# Reading a nanobody's grip on a PilT domain protein

The surface in question is a stretch of helix and the loops beside it on a bacterial PilT protein domain protein. It offers greasy isoleucines, a few polar side chains and a pair of neighboring acids. The binder laid across it is a nanobody, a single antibody domain that makes most of its contacts through three loops, CDR1, CDR2 and CDR3. All structures and binding outcomes here are computed: sensible guesses from a structure prediction model, not measurements.

Target sequence: MGILVDANIYLAVILNEPEKIKIIEITQADDLISPAVLPFEIGNALSAMYKRNRLDKNQIIECYSIFQQIPIRLINVNVQTSLAIAADYGIYAYDAYYLEIAKRFKCSLMSLDNRMKEVASDLGIHLLEV

Starting nanobody: EVQLVESGGGLVQPGGSLRLSCAASGSIPDIRFKAWYRQAPGKGRELVAGILSYGLTVYADSVKGRFTISRDNAKNTLYLQMNSLRPEDTAVYYCAFVTARNERGVANYYWGQGTLVTVSS

Predicted starting complex, target first:
Amino acid sequence: MGILVDANIYLAVILNEPEKIKIIEITQADDLISPAVLPFEIGNALSAMYKRNRLDKNQIIECYSIFQQIPIRLINVNVQTSLAIAADYGIYAYDAYYLEIAKRFKCSLMSLDNRMKEVASDLGIHLLEV
Amino acid sequence: EVQLVESGGGLVQPGGSLRLSCAASGSIPDIRFKAWYRQAPGKGRELVAGILSYGLTVYADSVKGRFTISRDNAKNTLYLQMNSLRPEDTAVYYCAFVTARNERGVANYYWGQGTLVTVSS
Repeated sequence: MGILVDANIYLAVILNEPEKIKIIEITQADDLISPAVLPFEIGNALSAMYKRNRLDKNQIIECYSIFQQIPIRLINVNVQTSLAIAADYGIYAYDAYYLEIAKRFKCSLMSLDNRMKEVASDLGIHLLEV
Repeated sequence: EVQLVESGGGLVQPGGSLRLSCAASGSIPDIRFKAWYRQAPGKGRELVAGILSYGLTVYADSVKGRFTISRDNAKNTLYLQMNSLRPEDTAVYYCAFVTARNERGVANYYWGQGTLVTVSS
């Protein structure tokens, strides 16, 4: 019943990217699910934006505070199954964690990453388009 | 059944301010999203501002920095503070409360009757 949501969707919302309004309209009635590593992914992305001078120190801390307001069900991955997916499709493990959970829980996936969407479609995972 | 009643609309000069209120009454279900929409003559209804049940807000680019959405959960009331009003803000403003999806996958929208805001000299 939930939607599995990729880190780049959360980032689009907390950074006020053009897709934010549509993302909220599509997802606002649903429960959100993501791999338990999601907070670390968000932290890494915000830190990278600081290093690239896109955001200052106060901004990255505030963005993470906004992310923390979002109620997300964090799910532990099966790492061995995820690695098999990563090897079969030539993708990184962090992307495979999402695909593993979506397949195991039979939930829809939302992502802005074209490669993840291609692999998801091949695995029979339903995509929610932005 | 939930009933939504908007108030606070009216005629205002450019640069002025208005505060819209939306009072909810009746049997209020689990609401995930509370929002203000507006509809100008001859145009579709568009989202102006919204607030998710956990507090995150969204604003249309055209109103960002000028409008502020807020809520009082104890009074079941939603507000829209509209500052620096412009003629293009002229529209009927509608309050909407949107439910969580039920077992059949349906989320219900509850709408008020609308309140007219006119911005003109």

Residues are numbered sequentially along each chain, not by an antibody scheme. In the starting model, the binder's Phe33 (CDR1) and Leu52 (CDR2) rest on the target's Ile24 and Gln28. Tyr54, in CDR2, covers Gln69, Ile70 and Pro71. At the other side, Arg32 (CDR1) and Arg101 (CDR3) form salt bridges with Asp31 and Asp30. Each mutant below is compared with the parent, the best design so far.

## The CDR2 tip and the CDR1 arginine

Is a mutant with three CDR2 substitutions, Tyr54 to Asp, Gly55 to Arg and Leu56 to Ala, a better binder than the parent? No, it is predicted to be a much poorer one, and the parent stays. In the parent, Tyr54 lies against the target's Gln69, Ile70 and Pro71, while Gly55 and Leu56 make only light contact. The mutant has no reliably modelled interface to compare. Swapping a large aromatic ring for a small, charged Asp probably suits this patch badly, but the three changes can't be separated.

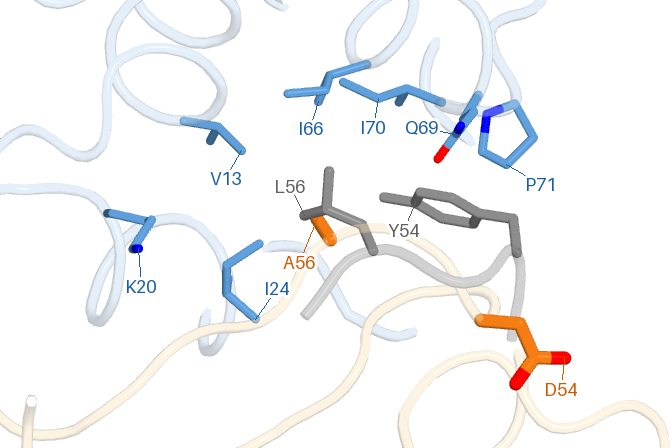
Tyr54 to Asp and Leu56 to Ala, with the old side chains gray, the new ones orange and the target's Val13, Lys20, Ile24, Ile66, Gln69, Ile70 and Pro71 blue. Only one of the repeated predictions is pictured each time, with dashes for its possible hydrogen bonds; the discussion ignores those that don't recur across predictions.

If the binder carried Arg32 to Ile in CDR1, would its binding get stronger? No, it is predicted to weaken badly, so the parent is kept. Arg32 forms a salt bridge with the target's Asp31. Ile has no charge and can't replace that bond, which is the likely reason the model loses its confident placement of the binder.

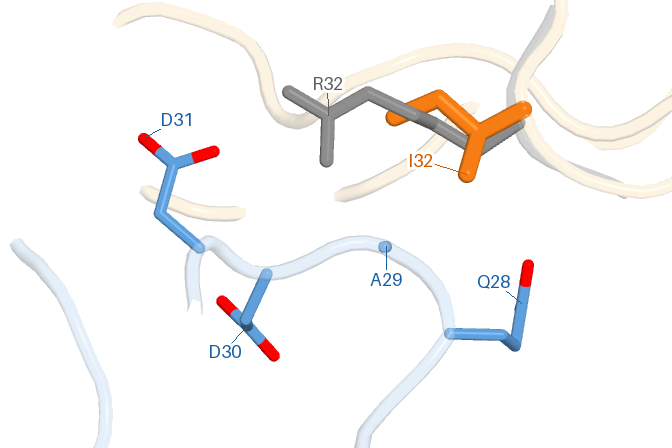
Arg32 to Ile, laid onto the earlier design's pose, near the target's Gln28, Ala29, Asp30 and Asp31.

Would Gly55 to Phe together with Leu56 to Pro, at the tip of CDR2, disrupt binding? Yes, severely, by the model's estimate, and the parent remains in place. Gly55 only grazes the target's Gln69, and Leu56 lightly meets Val13, Ile24, Ile66 and Gln69. Phe adds a lot of bulk and Pro stiffens the backbone, so either could upset the loop. With no dependable pose for the pair, the blame can't be divided.

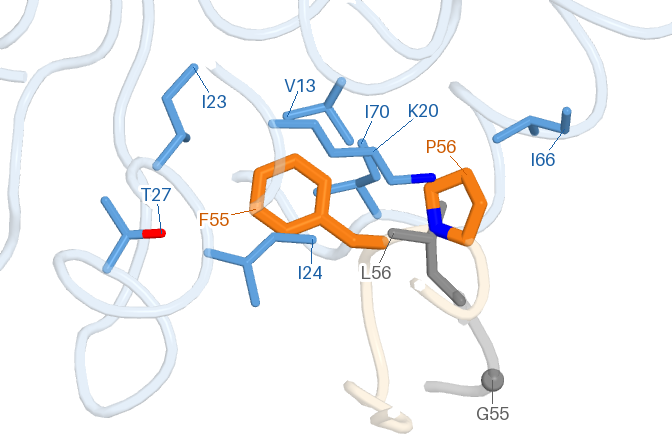
Gly55 to Phe and Leu56 to Pro, laid onto the earlier design's pose, near the target's Val13, Lys20, Ile23, Ile24, Thr27, Ile66 and Ile70.

## The far end of CDR2, CDR1 and the Tyr54 patch

Is the mutant with Val58 to Ala, late in CDR2, a better binder than the parent? Yes, it is predicted to be the better binder, and it becomes the new parent. Val58 touches the target's Lys20, Ile21 and Ile24; the smaller Ala keeps the first two and gives up Ile24. Elsewhere, Leu56 now reaches Ile70, and the binder's Tyr109 gains a hydrogen bond to Gln28. Perhaps the slimmer side chain lets its surroundings settle more closely.

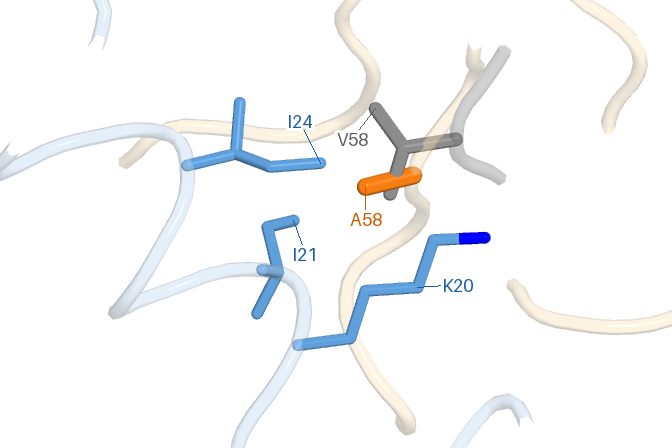
Val58 to Ala beside the target's Lys20, Ile21 and Ile24.

If CDR1 carried Arg32 to Phe and Phe33 to Tyr, would binding get stronger? No, the model expects a large loss, and the Ala58 parent carries on. Its Arg32 bridges to the target's Asp31 and also hydrogen-bonds to the backbone of Asp30, while Phe33 rests on Ile24 and Gln28. Phe at position 32 brings no charge to meet the acid, a plausible cause. The effect of Tyr33, which adds a hydroxyl to a mostly greasy contact, is hidden by its partner.

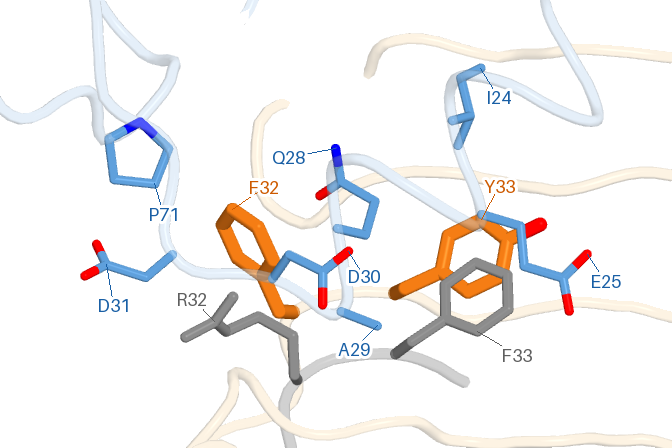
Arg32 to Phe and Phe33 to Tyr near the target's Ile24, Glu25, Gln28, Ala29, Asp30, Asp31 and Pro71.

Would Tyr54 to Leu, alone in CDR2, disrupt binding to the target? Yes, it is predicted to do so heavily, and the parent is unchanged. Tyr54 spreads over the target's Gln69, Ile70 and Pro71. Leu is still greasy but smaller, with neither an aromatic ring nor a hydroxyl. Greasiness alone therefore seems not to be enough here, though the mutant has no trustworthy pose to show what is lost.

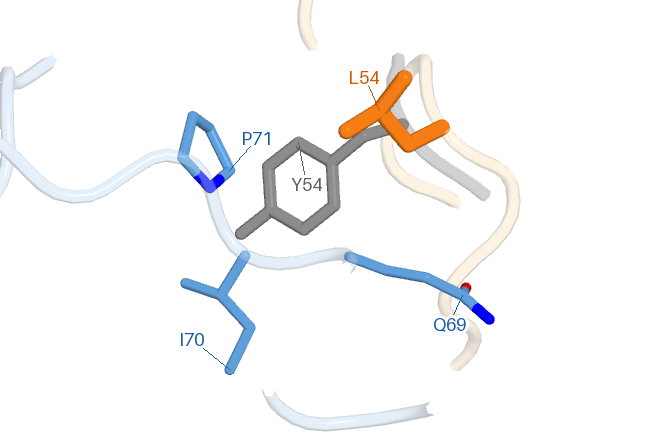
Tyr54 to Leu at the target's Gln69, Ile70 and Pro71.

## Around Gln28, from CDR3 to CDR1 and CDR2

Is the mutant with two CDR3 substitutions, Val98 to Ile and Arg104 to Ser, a better binder than the parent? Yes, the prediction favors it, and both changes are carried forward. The contacts don't explain why. Val98 sits against the target's Gln28, and the longer Ile98 is modelled touching it more lightly, while position 104 has no lasting contact before or after.

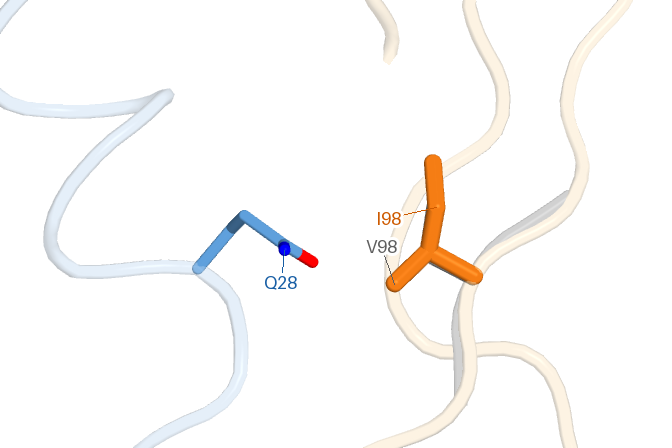
Val98 to Ile beside the target's Gln28.

If the binder carried Arg32 to Lys, Leu52 to Phe and Ile98 to Val, one change in each CDR, would binding get stronger? No, it is expected to become far weaker, so the parent holds. Arg32 hydrogen-bonds to the backbone of the target's Gln28 and Asp30 and bridges to Asp31. Leu52 rests on Ile24 and Gln28, and Ile98 lightly touches Gln28. Lys keeps the positive charge but has fewer groups to hydrogen-bond with, and Phe is bulkier than Leu. Either might matter, and the trio doesn't say which.

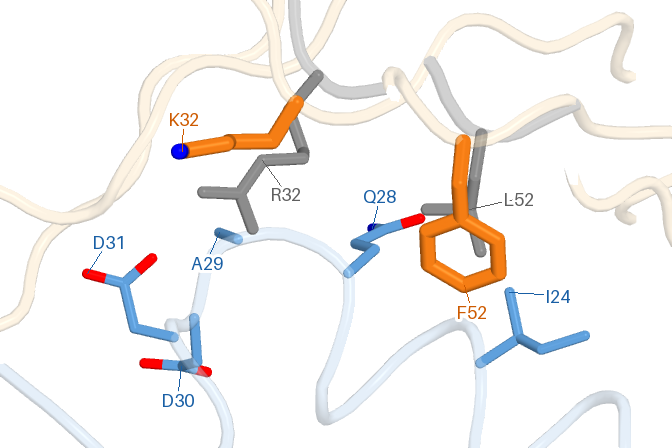
Arg32 to Lys and Leu52 to Phe near the target's Ile24, Gln28, Ala29, Asp30 and Asp31.

Would Phe33 to Ile in CDR1, with Leu56 to Phe and Ala58 to Pro in CDR2, disrupt binding? Yes, the predicted damage is large, and none of the three is kept. Phe33 covers the target's Ile24 and Gln28, Ala58 rests on Lys20 and Ile21, and Leu56 lightly meets Val13, Ile66 and Gln69. The set removes one aromatic ring, adds another and puts a rigid Pro into CDR2. Any of these could be at fault.

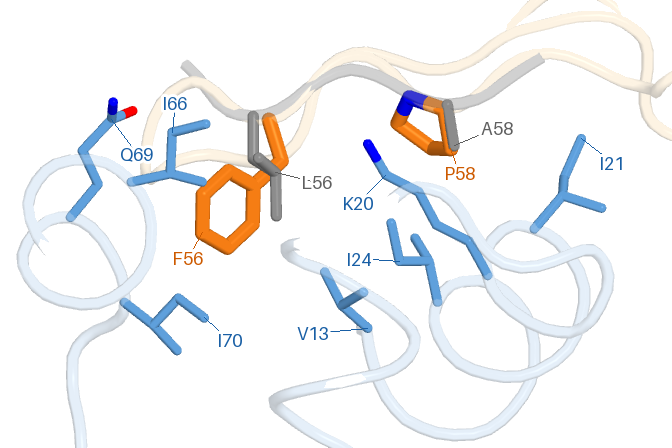
Leu56 to Phe and Ala58 to Pro, laid onto the earlier design's pose, near the target's Val13, Lys20, Ile21, Ile24, Ile66, Gln69 and Ile70.

Is the mutant with Phe33 to Pro in CDR1, plus Thr57 to Val and Tyr59 to Gln in CDR2, a better binder than the parent? No, it is predicted to be a far poorer one, and the parent stays. Phe33 loses its ring, and with it, probably, its broad cover over the target's Ile24 and Gln28. Thr57 hydrogen-bonds to Lys20 through its own backbone, so changing its side chain need not remove that bond. Tyr59 only brushes Ile21. The three effects remain tangled.

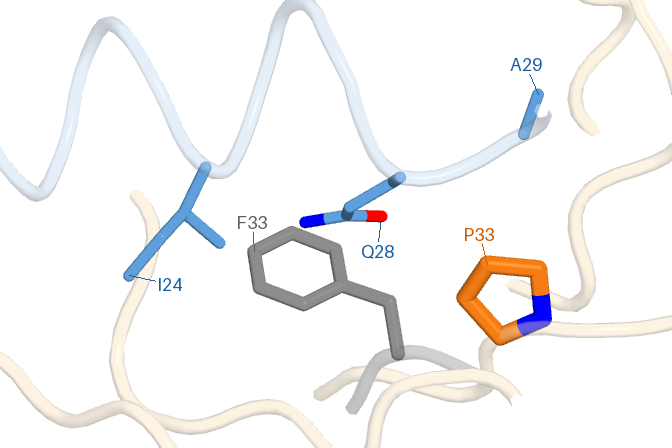
Phe33 to Pro near the target's Ile24, Gln28 and Ala29.

## CDR3 along the Ala29 and Asp30 loop

If the binder carried Ser53 to Asn and Tyr59 to Phe in CDR2, and Ala107 to Val in CDR3, would binding get stronger? Yes, much stronger by prediction, and all three enter the new parent. The visible change is at position 107, where the larger, greasier Val fills out a light contact with the target's Ala29. Position 53 has no lasting contact, and position 59 grazes Ile21 either way. Val107 is thus the likeliest contributor, though not an isolated one.

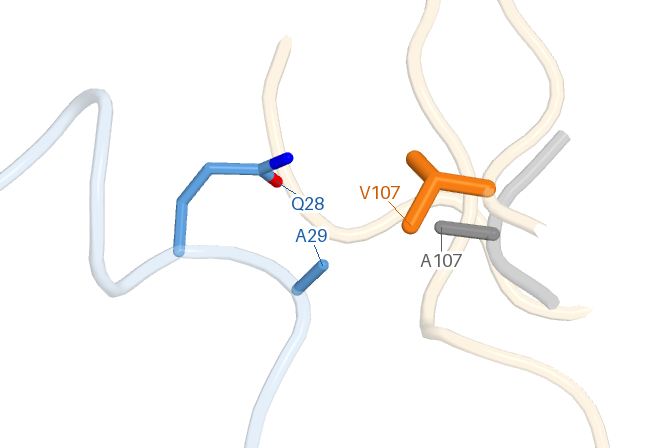
Ala107 to Val near the target's Gln28 and Ala29.

Would Arg101 to Ile, a single CDR3 substitution, disrupt binding to the target? Yes, drastically, according to the model, so Arg101 stays. It forms a salt bridge with the target's Asp30, rests on Ala29 and Asp30, and shares a backbone-to-backbone hydrogen bond with Ala29. Ile can't supply the charge, which probably accounts for much of the loss.

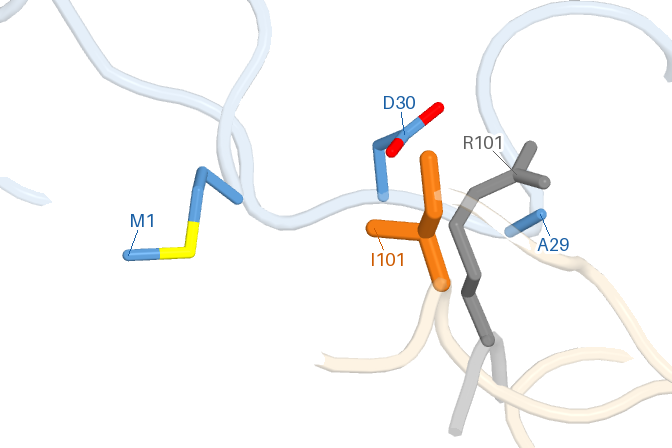
Arg101 to Ile near the target's Met1, Ala29 and Asp30.

Is the mutant with Phe59 to Tyr in CDR2, and Asn102 to Asp and Ser104 to Arg in CDR3, a better binder than the parent? No, the two are predicted to be on par, and the parent is retained. Position 59 still only grazes the target's Ile21, and positions 102 and 104 have no lasting contact in either model. Leu56 picks up Ile24, with no clear benefit. Little contact changes, which fits the result.

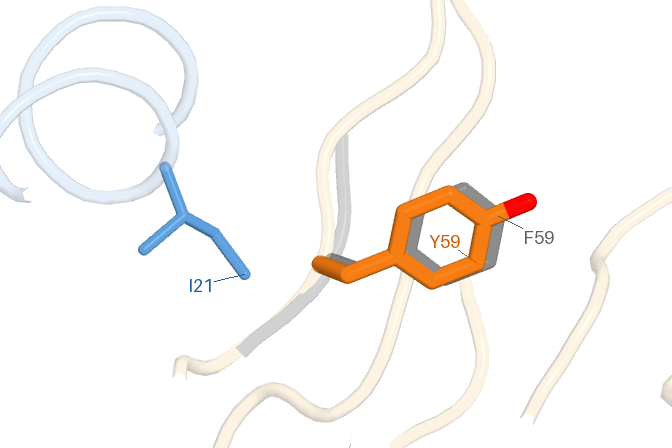
Phe59 to Tyr beside the target's Ile21.

## The Gln69 edge, Gln28 and the middle of CDR2

If the binder carried Tyr54 to Phe in CDR2, with Val107 to Ala and Asn108 to Pro in CDR3, would binding get stronger? No, a large weakening is predicted, and the parent stands. Phe54 keeps its contacts with the target's Gln69, Ile70 and Pro71. Ala107, being smaller, falls back to a light touch on Ala29, and Ala58 loses Ile21. Asn108 has no lasting contact, but Pro could still stiffen the loop. The loss can't be pinned on one change.

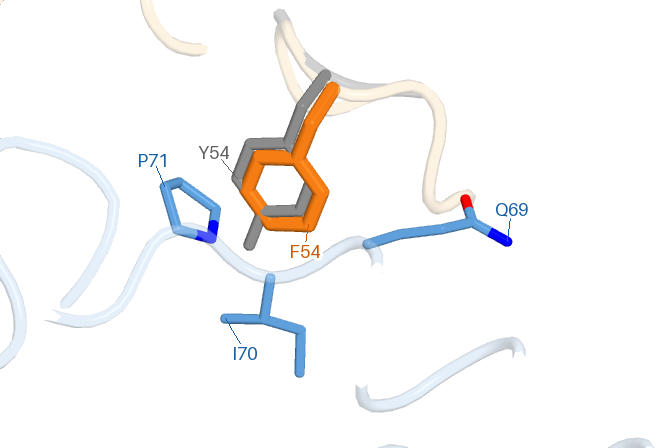
Tyr54 to Phe at the target's Gln69, Ile70 and Pro71.

Would Ile98 to His and Thr99 to Tyr, side by side in CDR3, disrupt binding? Yes, strongly, in the model's view, and neither is adopted. The contacts alone don't explain it: His98 stays against the target's Gln28 and adds a hydrogen bond to it, and Arg32 gains contact with Ala29. Tyr99 keeps a slight touch on Ala29 but loses the one Thr99 had on Gln28. A new hydrogen bond is evidently no guarantee of a better prediction.

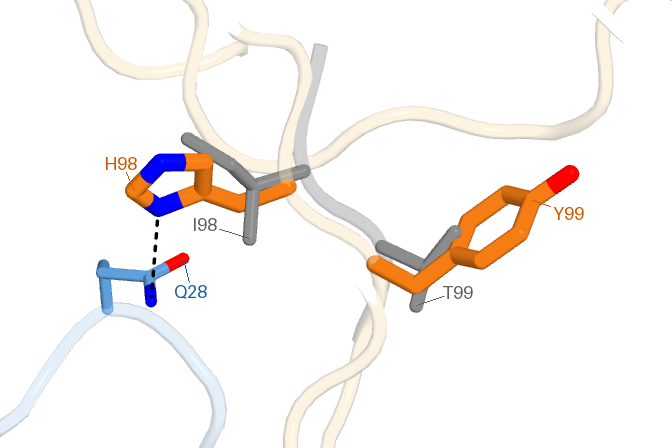
Ile98 to His and Thr99 to Tyr near the target's Gln28.

Is the mutant with Ile98 to Val alone a better binder than the parent? No, they are predicted to be on par, and Ile98 is kept. Both side chains are greasy, branched and close in size, and both rest on the target's Gln28. Leu56 also gains contact with Ile24, without a noticeable payoff.

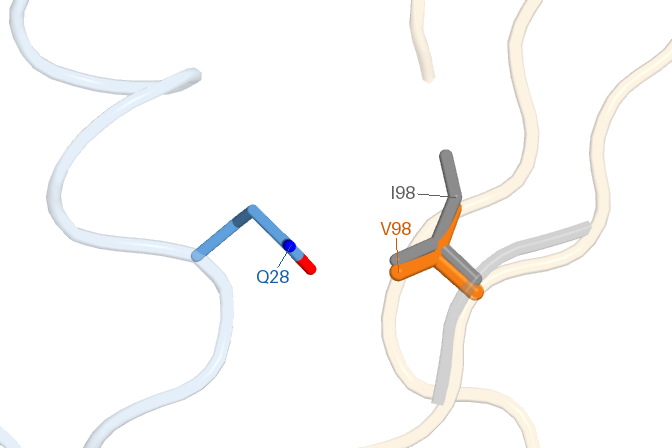
Ile98 to Val beside the target's Gln28.

If the binder carried Phe59 to Asn in CDR2, would its binding get stronger? No, it is expected to stay about the same, and the parent is unchanged. Asn is smaller and polar, yet like Phe it only grazes the target's Ile21. So slight a contact probably leaves little to lose.

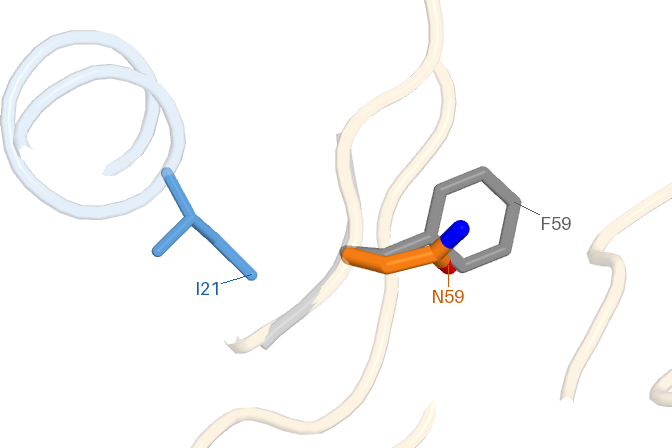
Phe59 to Asn beside the target's Ile21.

Would Leu52 to Gly in CDR2, paired with Ile98 to Val in CDR3, disrupt binding? Yes, the predicted loss is large, and the parent remains. Leu52 rests on the target's Ile24 and Gln28; Gly has no side chain to do so, and Tyr54 also loses Gln69. Since Ile98 to Val made no real difference alone in this same parent, the loss points to Gly52.

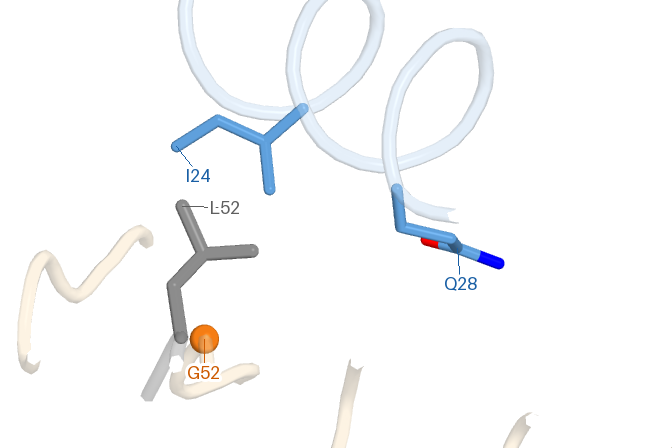
Leu52 to Gly near the target's Ile24 and Gln28.

## The design that comes out ahead

The best design overall is the parent that took on Asn53, Phe59 and Val107, on top of Ala58, Ile98 and Ser104. It is predicted to bind far better than the starting nanobody.

Final nanobody: EVQLVESGGGLVQPGGSLRLSCAASGSIPDIRFKAWYRQAPGKGRELVAGILNYGLTAFADSVKGRFTISRDNAKNTLYLQMNSLRPEDTAVYYCAFITARNESGVVNYYWGQGTLVTVSS

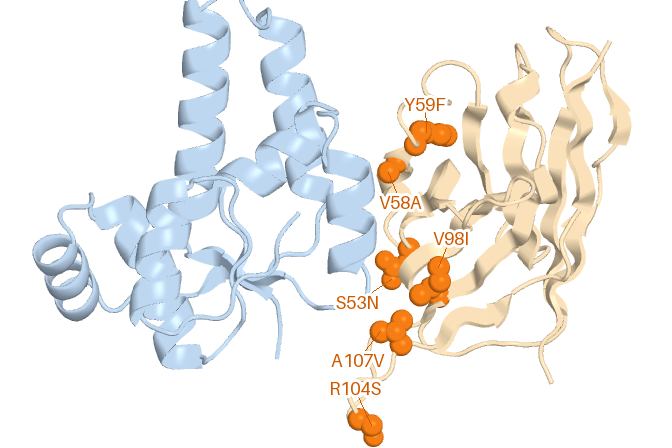
The whole final complex, with the target pale blue, the binder pale orange and the side chains that differ from the start shown as orange spheres.

## What this target wants from a binder

The predictions favor a binder that meets the target's acids with arginines. Arg101 opposite Asp30 and Arg32 opposite Asp31 each fail badly when replaced by Ile alone. Lys32 also did poorly, but in company, so whether it could serve is open.

Over Ile24 and Gln28, the models favor greasy side chains: Leu52 and Phe33. Gly at 52 looks harmful. Tyr, Ile and Pro at 33 appear only in failed combinations, so keeping Phe is the cautious choice. Position 98 accepts Ile or Val equally well in the final setting.

Against Gln69, Ile70 and Pro71, Tyr54 is the safe option. Leu alone is not enough, and Phe keeps the contacts but was never tried alone. Near Lys20 and Ile21, a small Ala58 is preferred to Val, while Val107 probably helps by filling space against Ala29.

Position 59 tolerates Phe or Asn, and probably Tyr, so it is a poor place to look for gains. The predictions advise against losing the arginines' charge or trimming Leu52. They also urge caution with proline in the loops and with changes at Gly55 and Leu56, where every combination tried did much worse, though none isolates the cause.